Client: The site I am looking at has a tryptophan among a row of tyrosines and lysines. It belongs to UPF0102 protein SFBNYU_009020 from an unclassified Candidatus Arthromitus, possibly just one domain, and my binder is a nanobody.

The target sequence: MTTKDIGNLGEILAVKVLLNKNFKIINKNFRSKRGEIDIICSKDNVISFVEVKSICMFKNNFILEPREQINNRKIFKIRNTANYFLTINNLNNIFYKFDLMEIKFWGNKKYSYNYIENIF

The starting nanobody: DVQLVESGGGLVNPGGSLRLSCAASGRIFSTNWMGWFRQAPGKEREFVVAIKNQNQVMDAVSLEGRFTISRDNAKNTVYLQINSLRPEDTAVYYCASGRKAIPEVPDEPSDYAYWGQGTLVTVSS

Co-folded model of the target and the binder:
């Protein structure tokens, strides 16, 4: 699998996981001038801005662990993009949170996920 | 000692759904993996899905999301929701409790210390 294929499958699986958790998917791959949010979803009147990180575990570990890739600069970009989304949709007084969906592929069409809520 | 008792198996038509339950007695740590395996006639026991907690699951892409695992630690119970049942899903389904020192990929029977006696799911052909 290429890096692009891993990312695409990871996002598809992340959506399925969120739907099984009774989230409503609002948007995917939302972009602004300053960044991108992989999945925007809601449950119980709370908006979740979800970053999806996919790792292929049956290849050499040249890919950083998902948690190691979320630095302060990326957090800033995600927050700015989320604020833009909330502004253009007139959702300025709603509860929201930032989550990480970590997807690991183990070969033989197996994967694991770890959904980390309120990561920052 | 941990005892695991599966229930919810039965005969269903293709396309139907079943919800399997695995009730545990004894001490199960909230950090232990719980898994479902199945064994079709004449085949080896195979991994279906496993859960560590509500947010951490090991699954198979080839099952196409038809199998959803969940865990209720307050009731010491693990569930397996099986949708869109097919004749090839016919098997005895086993619940298992993981060893404390378990690998990150707990998809082998040897990763599990305690087993239920199984519940039969039959999908008519």
């Amino acid at each position: 699998m290429t890096t692009k294929d891993i990312g695409n499958l990871g996002e598809i699986l992340a959506v399925k996981v969120l739907l099984n958790k009774n989230f409503k998917i609002i948007n995917k791959n939302f972009r602004s001038k300053r960044g991108e949010i992989d999945i925007i979803c809601s449950k119980d009147n709370v908006i979740s801005f979800v970053e999806v990180k996919s790792i292929c575990m049956f290849k050499n570990n040249f890919i950083l662990e998902p948690r190691e890739q979320i630095n302060n600069r990326k957090i800033f970009k995600i927050r700015n993009t989320a604020n833009y989304f909330l502004t253009i949709n007139n959702l300025n007084n709603i509860f929201y949170k930032f989550d990480l969906m970590e997807i690991k592929f183990w070969g033989n069409k197996k994967y694991s996920y770890n959904y980390i809520e309120n990561i920052f | 000692d941990v005892q695991l008792v599966e229930s919810g198996g039965g005969l269903v038509n293709p396309g139907g759904s079943l919800r399997l339950s695995c009730a545990a007695s004894g001490r199960i740590f909230s950090t232990n993996w719980m898994g479902w395996f199945r064994q079709a006639p004449g085949k080896e026991r195979e991994f279906v899905v496993a859960i560590k907690n509500q947010n951490q699951v090991m699954d198979a892409v080839s099952l196409e999301g038809r199998f959803t695992i969940s865990r209720d630690n307050a009731k010491n119970t693990v569930y397996l929701q099986i949708n869109s049942l097919r004749p090839e899903d016919t098997a005895v389904y086993y619940c298992a409790s993981g060893r404390k020192a378990i690998p990150e990929v707990p998809d082998e029977p040897s990763d599990y210390a305690y087993w239920g006696q199984g519940t039969l799911v039959t999908v008519s052909s």

Consultant: That is target W106, numbering sequentially along each chain, with no antibody scheme. Every structure and effect on binding here is a model's prediction, presumably a sensible guess but never a measurement. The binder's CDR2 runs alongside the target strand from Y111 to Y115, while CDR3 reaches W106. Each variant is compared with the parent sequence, meaning the best design so far.

Client: Binder V57 lies against target Y113, and their backbones hydrogen-bond. What does V57->S do?

Consultant: It is expected to hurt badly, and no reliable complex emerges. Serine probably offers too little greasy surface for the tyrosine ring, and it favors strands less than valine does.

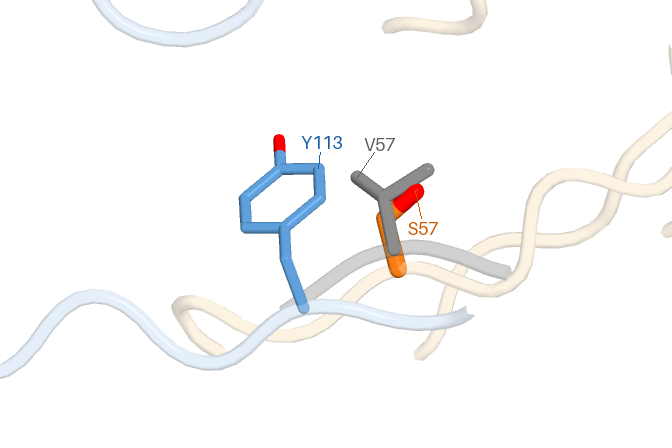
V57->S beside target Y113, with the old side chain gray, the new one orange and target residues blue. In every panel, a dashed line is a polar contact in that particular model; the text counts only contacts that most of the models share.

Client: And V57->M, facing the same tyrosine?

Consultant: That is expected to hurt too, though less. Both the backbone bonding and the contact with Y113 survive, so contacts do not explain it. A flexible methionine may brace the strand less well than compact, branched valine.

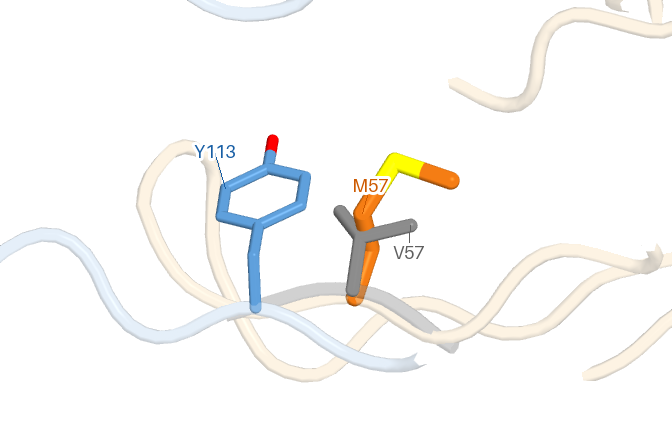
V57->M next to target Y113.

Client: Binder N55 hydrogen-bonds to target K21, E117 and the backbone of Y115, and rests against Y115. Binder D59 pairs its backbone with target Y111 and leans on it. What about N55->S with D59->N?

Consultant: Together they are expected to hurt severely, leaving the binder's placement uncertain. Both ends of the paired strand change, so this variant cannot apportion blame.

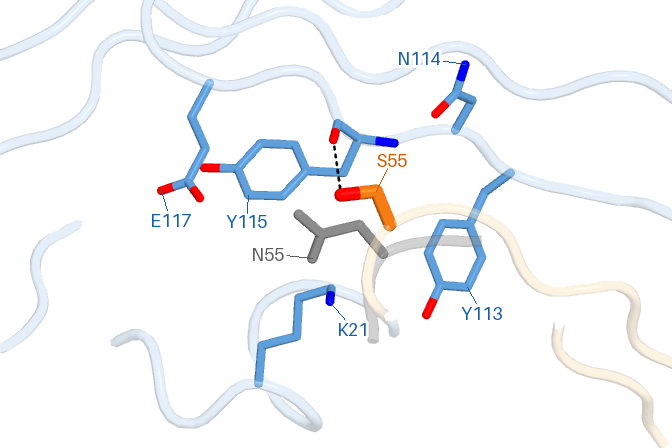
N55->S amid target K21, Y115 and E117.

Client: Then N55->S alone, at that same polar cluster?

Consultant: By itself it is expected to hurt greatly, again without a dependable pose. Asparagine's amide both donates and accepts hydrogen bonds, and the shorter serine probably cannot bridge the same partners.

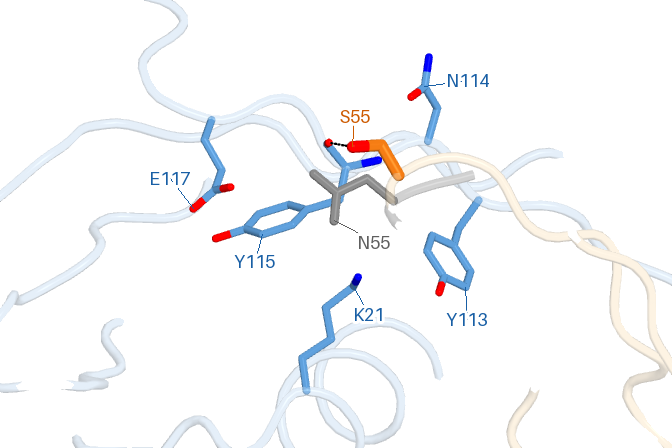
N55->S with target K21, Y115 and E117 around it.

Client: Binder M58 touches target W106, K110 and S112. How does M58->F fare?

Consultant: This substitution is expected to help, and it enters the parent sequence. F58 keeps the same neighbors, and its rigid ring plausibly fits better against the tryptophan and the lysine's hydrocarbon stem. Nearby, binder V61 lets go of target K109 and Y111, binder L63 touches them instead, and binder A60 meets target K110.

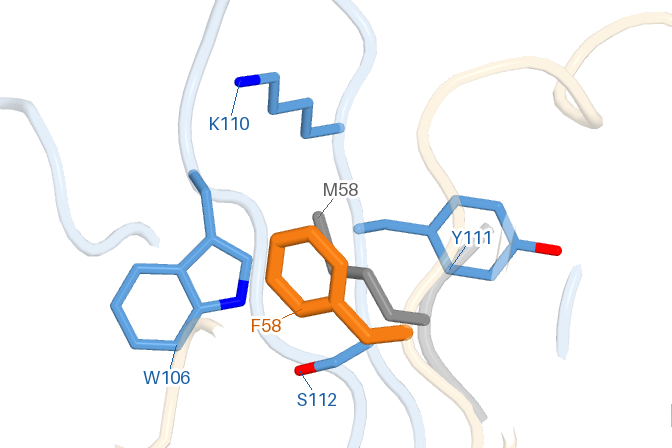
M58->F among target W106, K110 and S112.

Client: Suppose N55->T at the polar cluster comes with V105->I, where the binder's valine touches target W106.

Consultant: Expect the pair to hurt a great deal. I105 still reaches W106, but T55 trades the asparagine's contacts for a hydrogen bond to target N114. Binder Q54 loses target K21, and the contacts around binder V61 largely revert. I suspect the threonine, although it is not isolated.

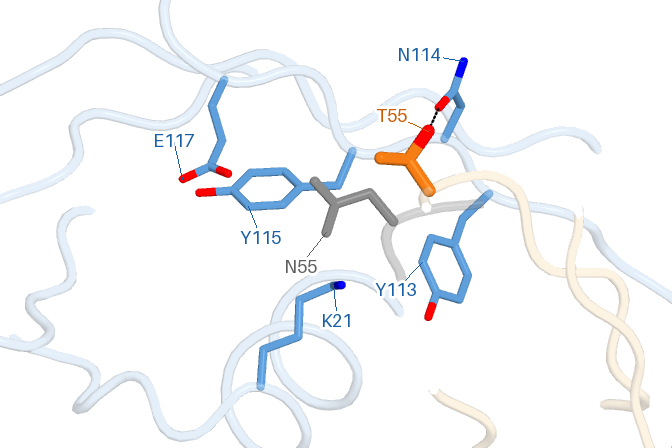
N55->T near target K21, N114, Y115 and E117.

Client: Binder Q54 bonds to target K21 through its backbone, and binder P103 has no lasting contact. What of Q54->E with P103->S?

Consultant: They are expected to help, and both join the parent sequence. E54 keeps the backbone bond and S103 stays clear of the target, so no new contact explains the gain. A negative charge may suit this lysine-rich site, or serine may relax CDR3.

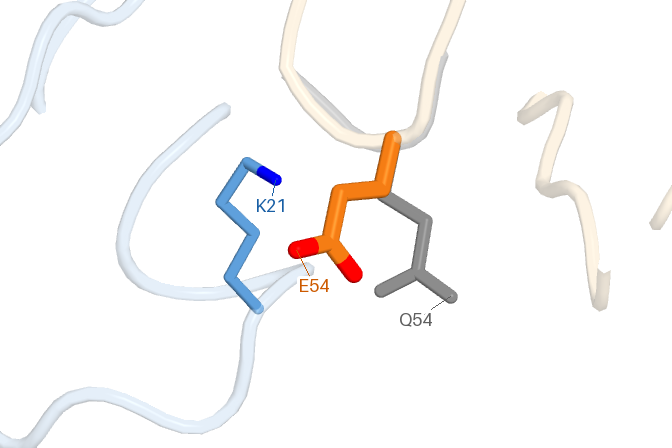
Q54->E beside target K21.

Client: Those neighbors, binder E54 and N55, both hold target K21. What happens with E54->A and N55->I?

Consultant: The variant is expected to hurt heavily and has no trustworthy docked position. Alanine could still make a backbone bond, whereas isoleucine cannot replace the amide's bonds, making N55->I the likelier cause.

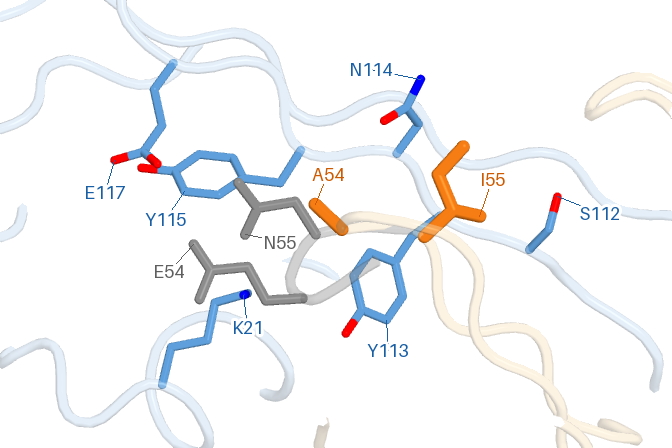
N55->I and E54->A overlaid on the parent's pose, near target K21, Y115 and E117.

Client: Take N55->I at the polar cluster, F58->W against target W106, K110 and S112, and D107->L, where the binder's aspartate forms a salt bridge with K110.

Consultant: This combination is expected to hurt sharply, with no convincing complex. Greasy side chains replace polar partners of the target, which could suffice. Whether tryptophan fits at binder position 58 remains open.

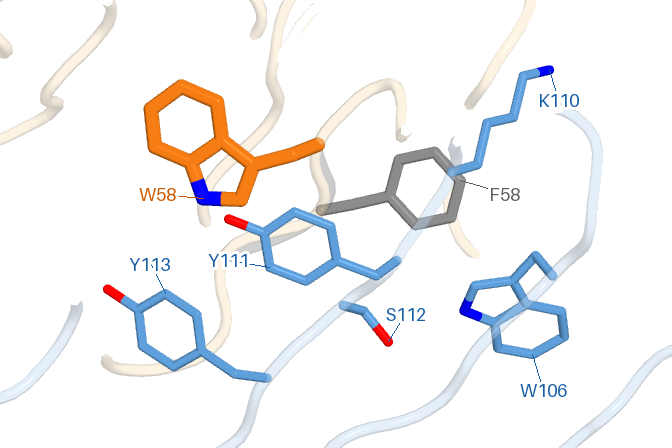
F58->W overlaid on the parent's pose, near target W106, K110 and S112.

Client: In CDR3, binder E104 forms a salt bridge with target K104 and touches W106, binder V105 also touches W106, and binder D107 pairs with K110. What about E104->P, V105->A and D107->K?

Consultant: They are expected to hurt considerably. P104 still touches the tryptophan, but A105 and K107 make no steady contact, the salt bridges vanish, and binder N55 loses target E117. Removing acids and adding a lysine probably makes the loop a poor match for the target's positive charges.

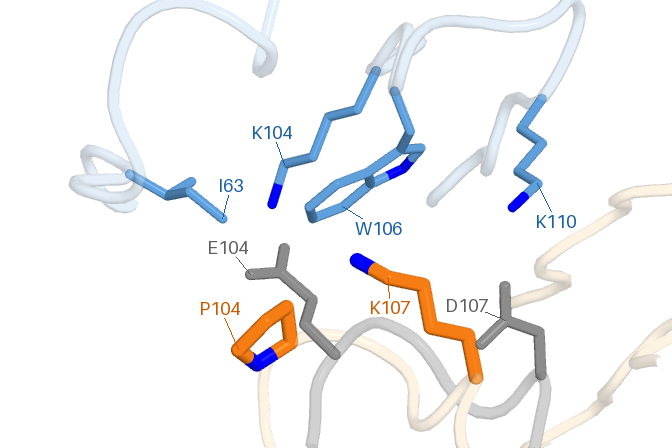
E104->P and D107->K near target K104, W106 and K110.

Client: Binder Q56 rests against target N114, V105 against target W106, and binder P109 has no steady partner. How about Q56->H, V105->L and P109->L?

Consultant: They are expected to make little difference, so the parent sequence stays. H56 and L105 keep the same partners, and L109 finds none. These positions seem fairly tolerant, unless opposing effects cancel.

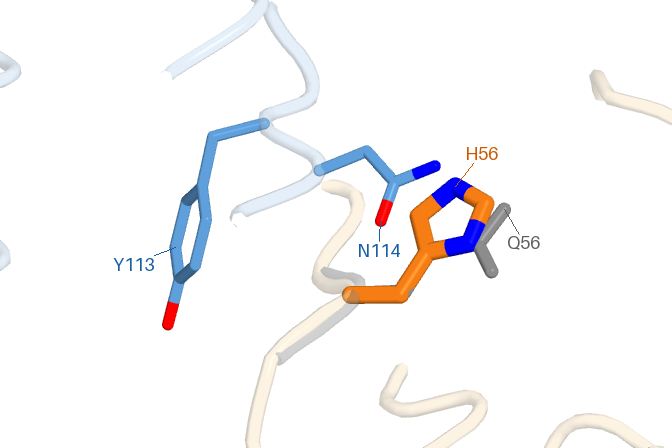
Q56->H beside target Y113 and N114.

Client: What about only V105->P, at that contact with target W106?

Consultant: On this parent it is expected to hurt. Proline still touches W106, and binder F58 even gains contact with target Y111, so the contacts give no clear reason. Proline may constrain the loop awkwardly with its present neighbors.

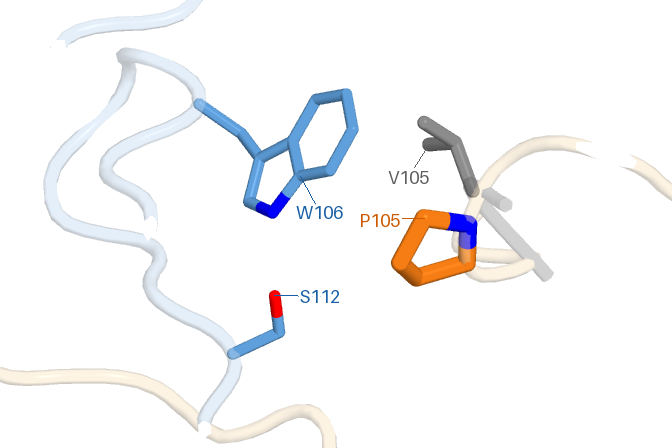
V105->P near target W106 and S112.

Client: Now N55->Y at the polar cluster, with F58->L where the ring meets target W106, K110 and S112?

Consultant: These are expected to hurt markedly, and the binder finds no credible placement. Tyrosine is probably too bulky for the asparagine's niche, and leucine gives up the aromatic face, but their effects cannot be separated.

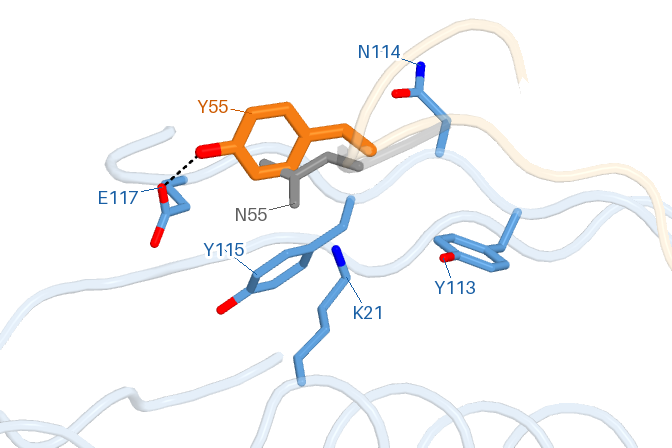
N55->Y among target K21, Y115 and E117.

Client: Consider Q56->H beside target N114, with F58->P and V105->L, both at positions touching target W106.

Consultant: The set is expected to hurt drastically, leaving the pose unresolved. Since the histidine and leucine are tolerated in an earlier variant, suspicion falls on P58. Proline removes the aromatic ring and likely distorts the middle of the paired strand.

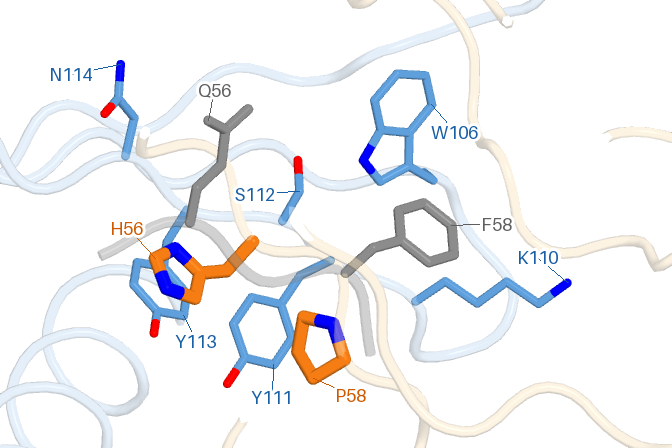
F58->P and Q56->H near target W106, K110, S112 and N114.

Client: And Q56->H at target N114, V105->P at target W106, and P106->V, where the binder's proline has no steady contact?

Consultant: This trio is expected to help, and it becomes the parent sequence. H56 and P105 keep their partners, and V106 has none. Binder E104 exchanges its salt bridge with target K104 for a hydrogen bond to target S112, and binder D107 settles against K110, while binder T68 leaves target N20. Since V105->P alone is unfavorable, context matters. Shifting the proline one place may reshape CDR3, but no single substitution can take the credit.

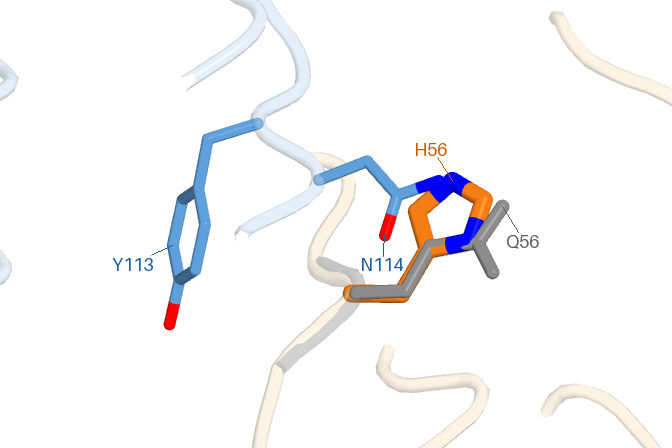
Q56->H alongside target Y113 and N114.

Client: Back at binder V57, paired with target Y113, what does V57->Y do?

Consultant: It is expected to hurt a lot, with no believable binding pose. A large ring probably crowds Y113. Alongside serine and methionine, it suggests that both size and shape matter here.

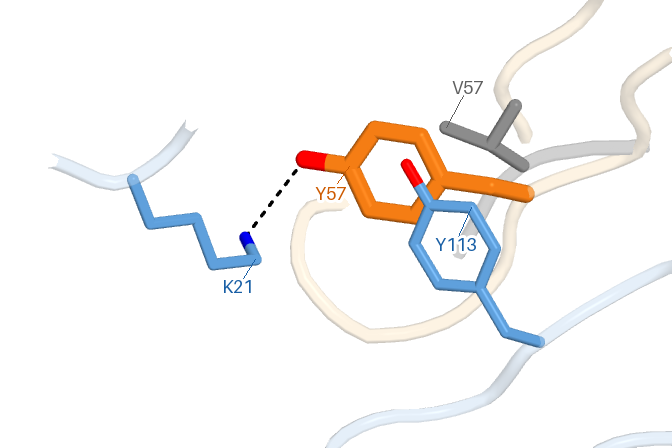
V57->Y near target K21 and Y113.

Client: Binder N55 now holds target K21 and Y115, V57 holds Y113, and binder E104 touches target W106 and bonds to S112. What about N55->D, V57->I and E104->R?

Consultant: Expect them to hurt severely, as no well-defined complex forms. Aspartate lacks the amide's hydrogen donor, isoleucine adds bulk, and arginine brings positive charge toward lysines. Any of these could contribute.

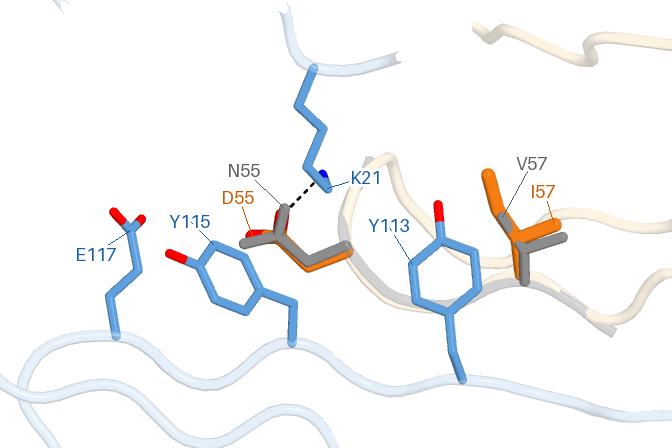
N55->D and V57->I near target K21, Y113, Y115 and E117.

Client: What about D59->R, where the binder pairs with target Y111, plus E104->R at target W106 and S112?

Consultant: That pair is expected to hurt substantially. R59 keeps its backbone bonding and contact with Y111, which binder F58 now also touches. R104, however, only grazes W106 and loses the S112 bond. Repulsion from the target's lysines is plausible, though neither charge reversal is isolated.

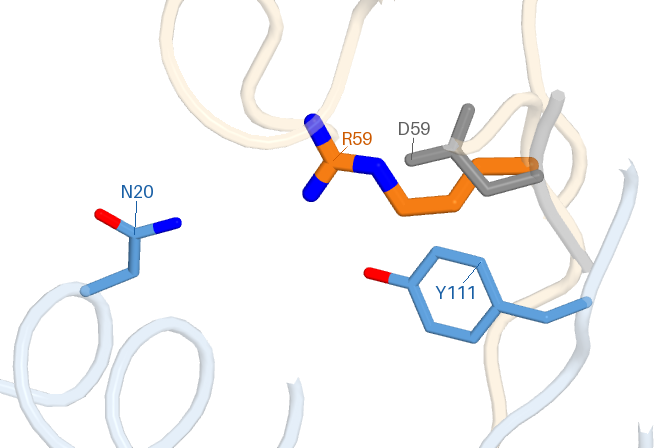
D59->R near target N20 and Y111.

Client: Which design comes out best overall?

Consultant: The one carrying Q54->E, Q56->H, M58->F, P103->S, V105->P and P106->V. It is predicted to bind far better than the start, with a confidently modelled interface.

Its sequence: DVQLVESGGGLVNPGGSLRLSCAASGRIFSTNWMGWFRQAPGKEREFVVAIKNENHVFDAVSLEGRFTISRDNAKNTVYLQINSLRPEDTAVYYCASGRKAISEPVDEPSDYAYWGQGTLVTVSS

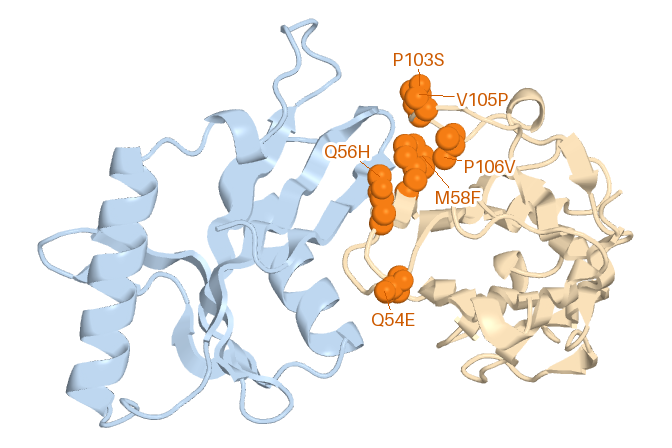
The final complex, with the target pale blue, the binder pale orange and side chains that differ from the start as orange spheres.

Client: So what does this target want from a binder?

Consultant: The predictions favor a CDR2 strand whose positions 55, 57 and 59 pair backbones with target Y115, Y113 and Y111. Binder 55 needs asparagine's amide near target K21, and every variant replacing it fares much worse. Binder 57 does best with small, branched valine, and 58 prefers phenylalanine to methionine against target W106, K110 and S112. Position 56 accepts glutamine or histidine.

They also favor acids at binder 54, 59, 104 and 107, though that evidence comes from combined substitutions. In CDR3, E104 bonds to target S112, D107 pairs with target K110, and a nonpolar residue at 105 touches target W106, with proline favored only in company with H56 and V106. The changes to avoid are replacing N55, resizing V57, putting proline within the paired strand, and turning the binder's acids into positive charges facing the target's lysines.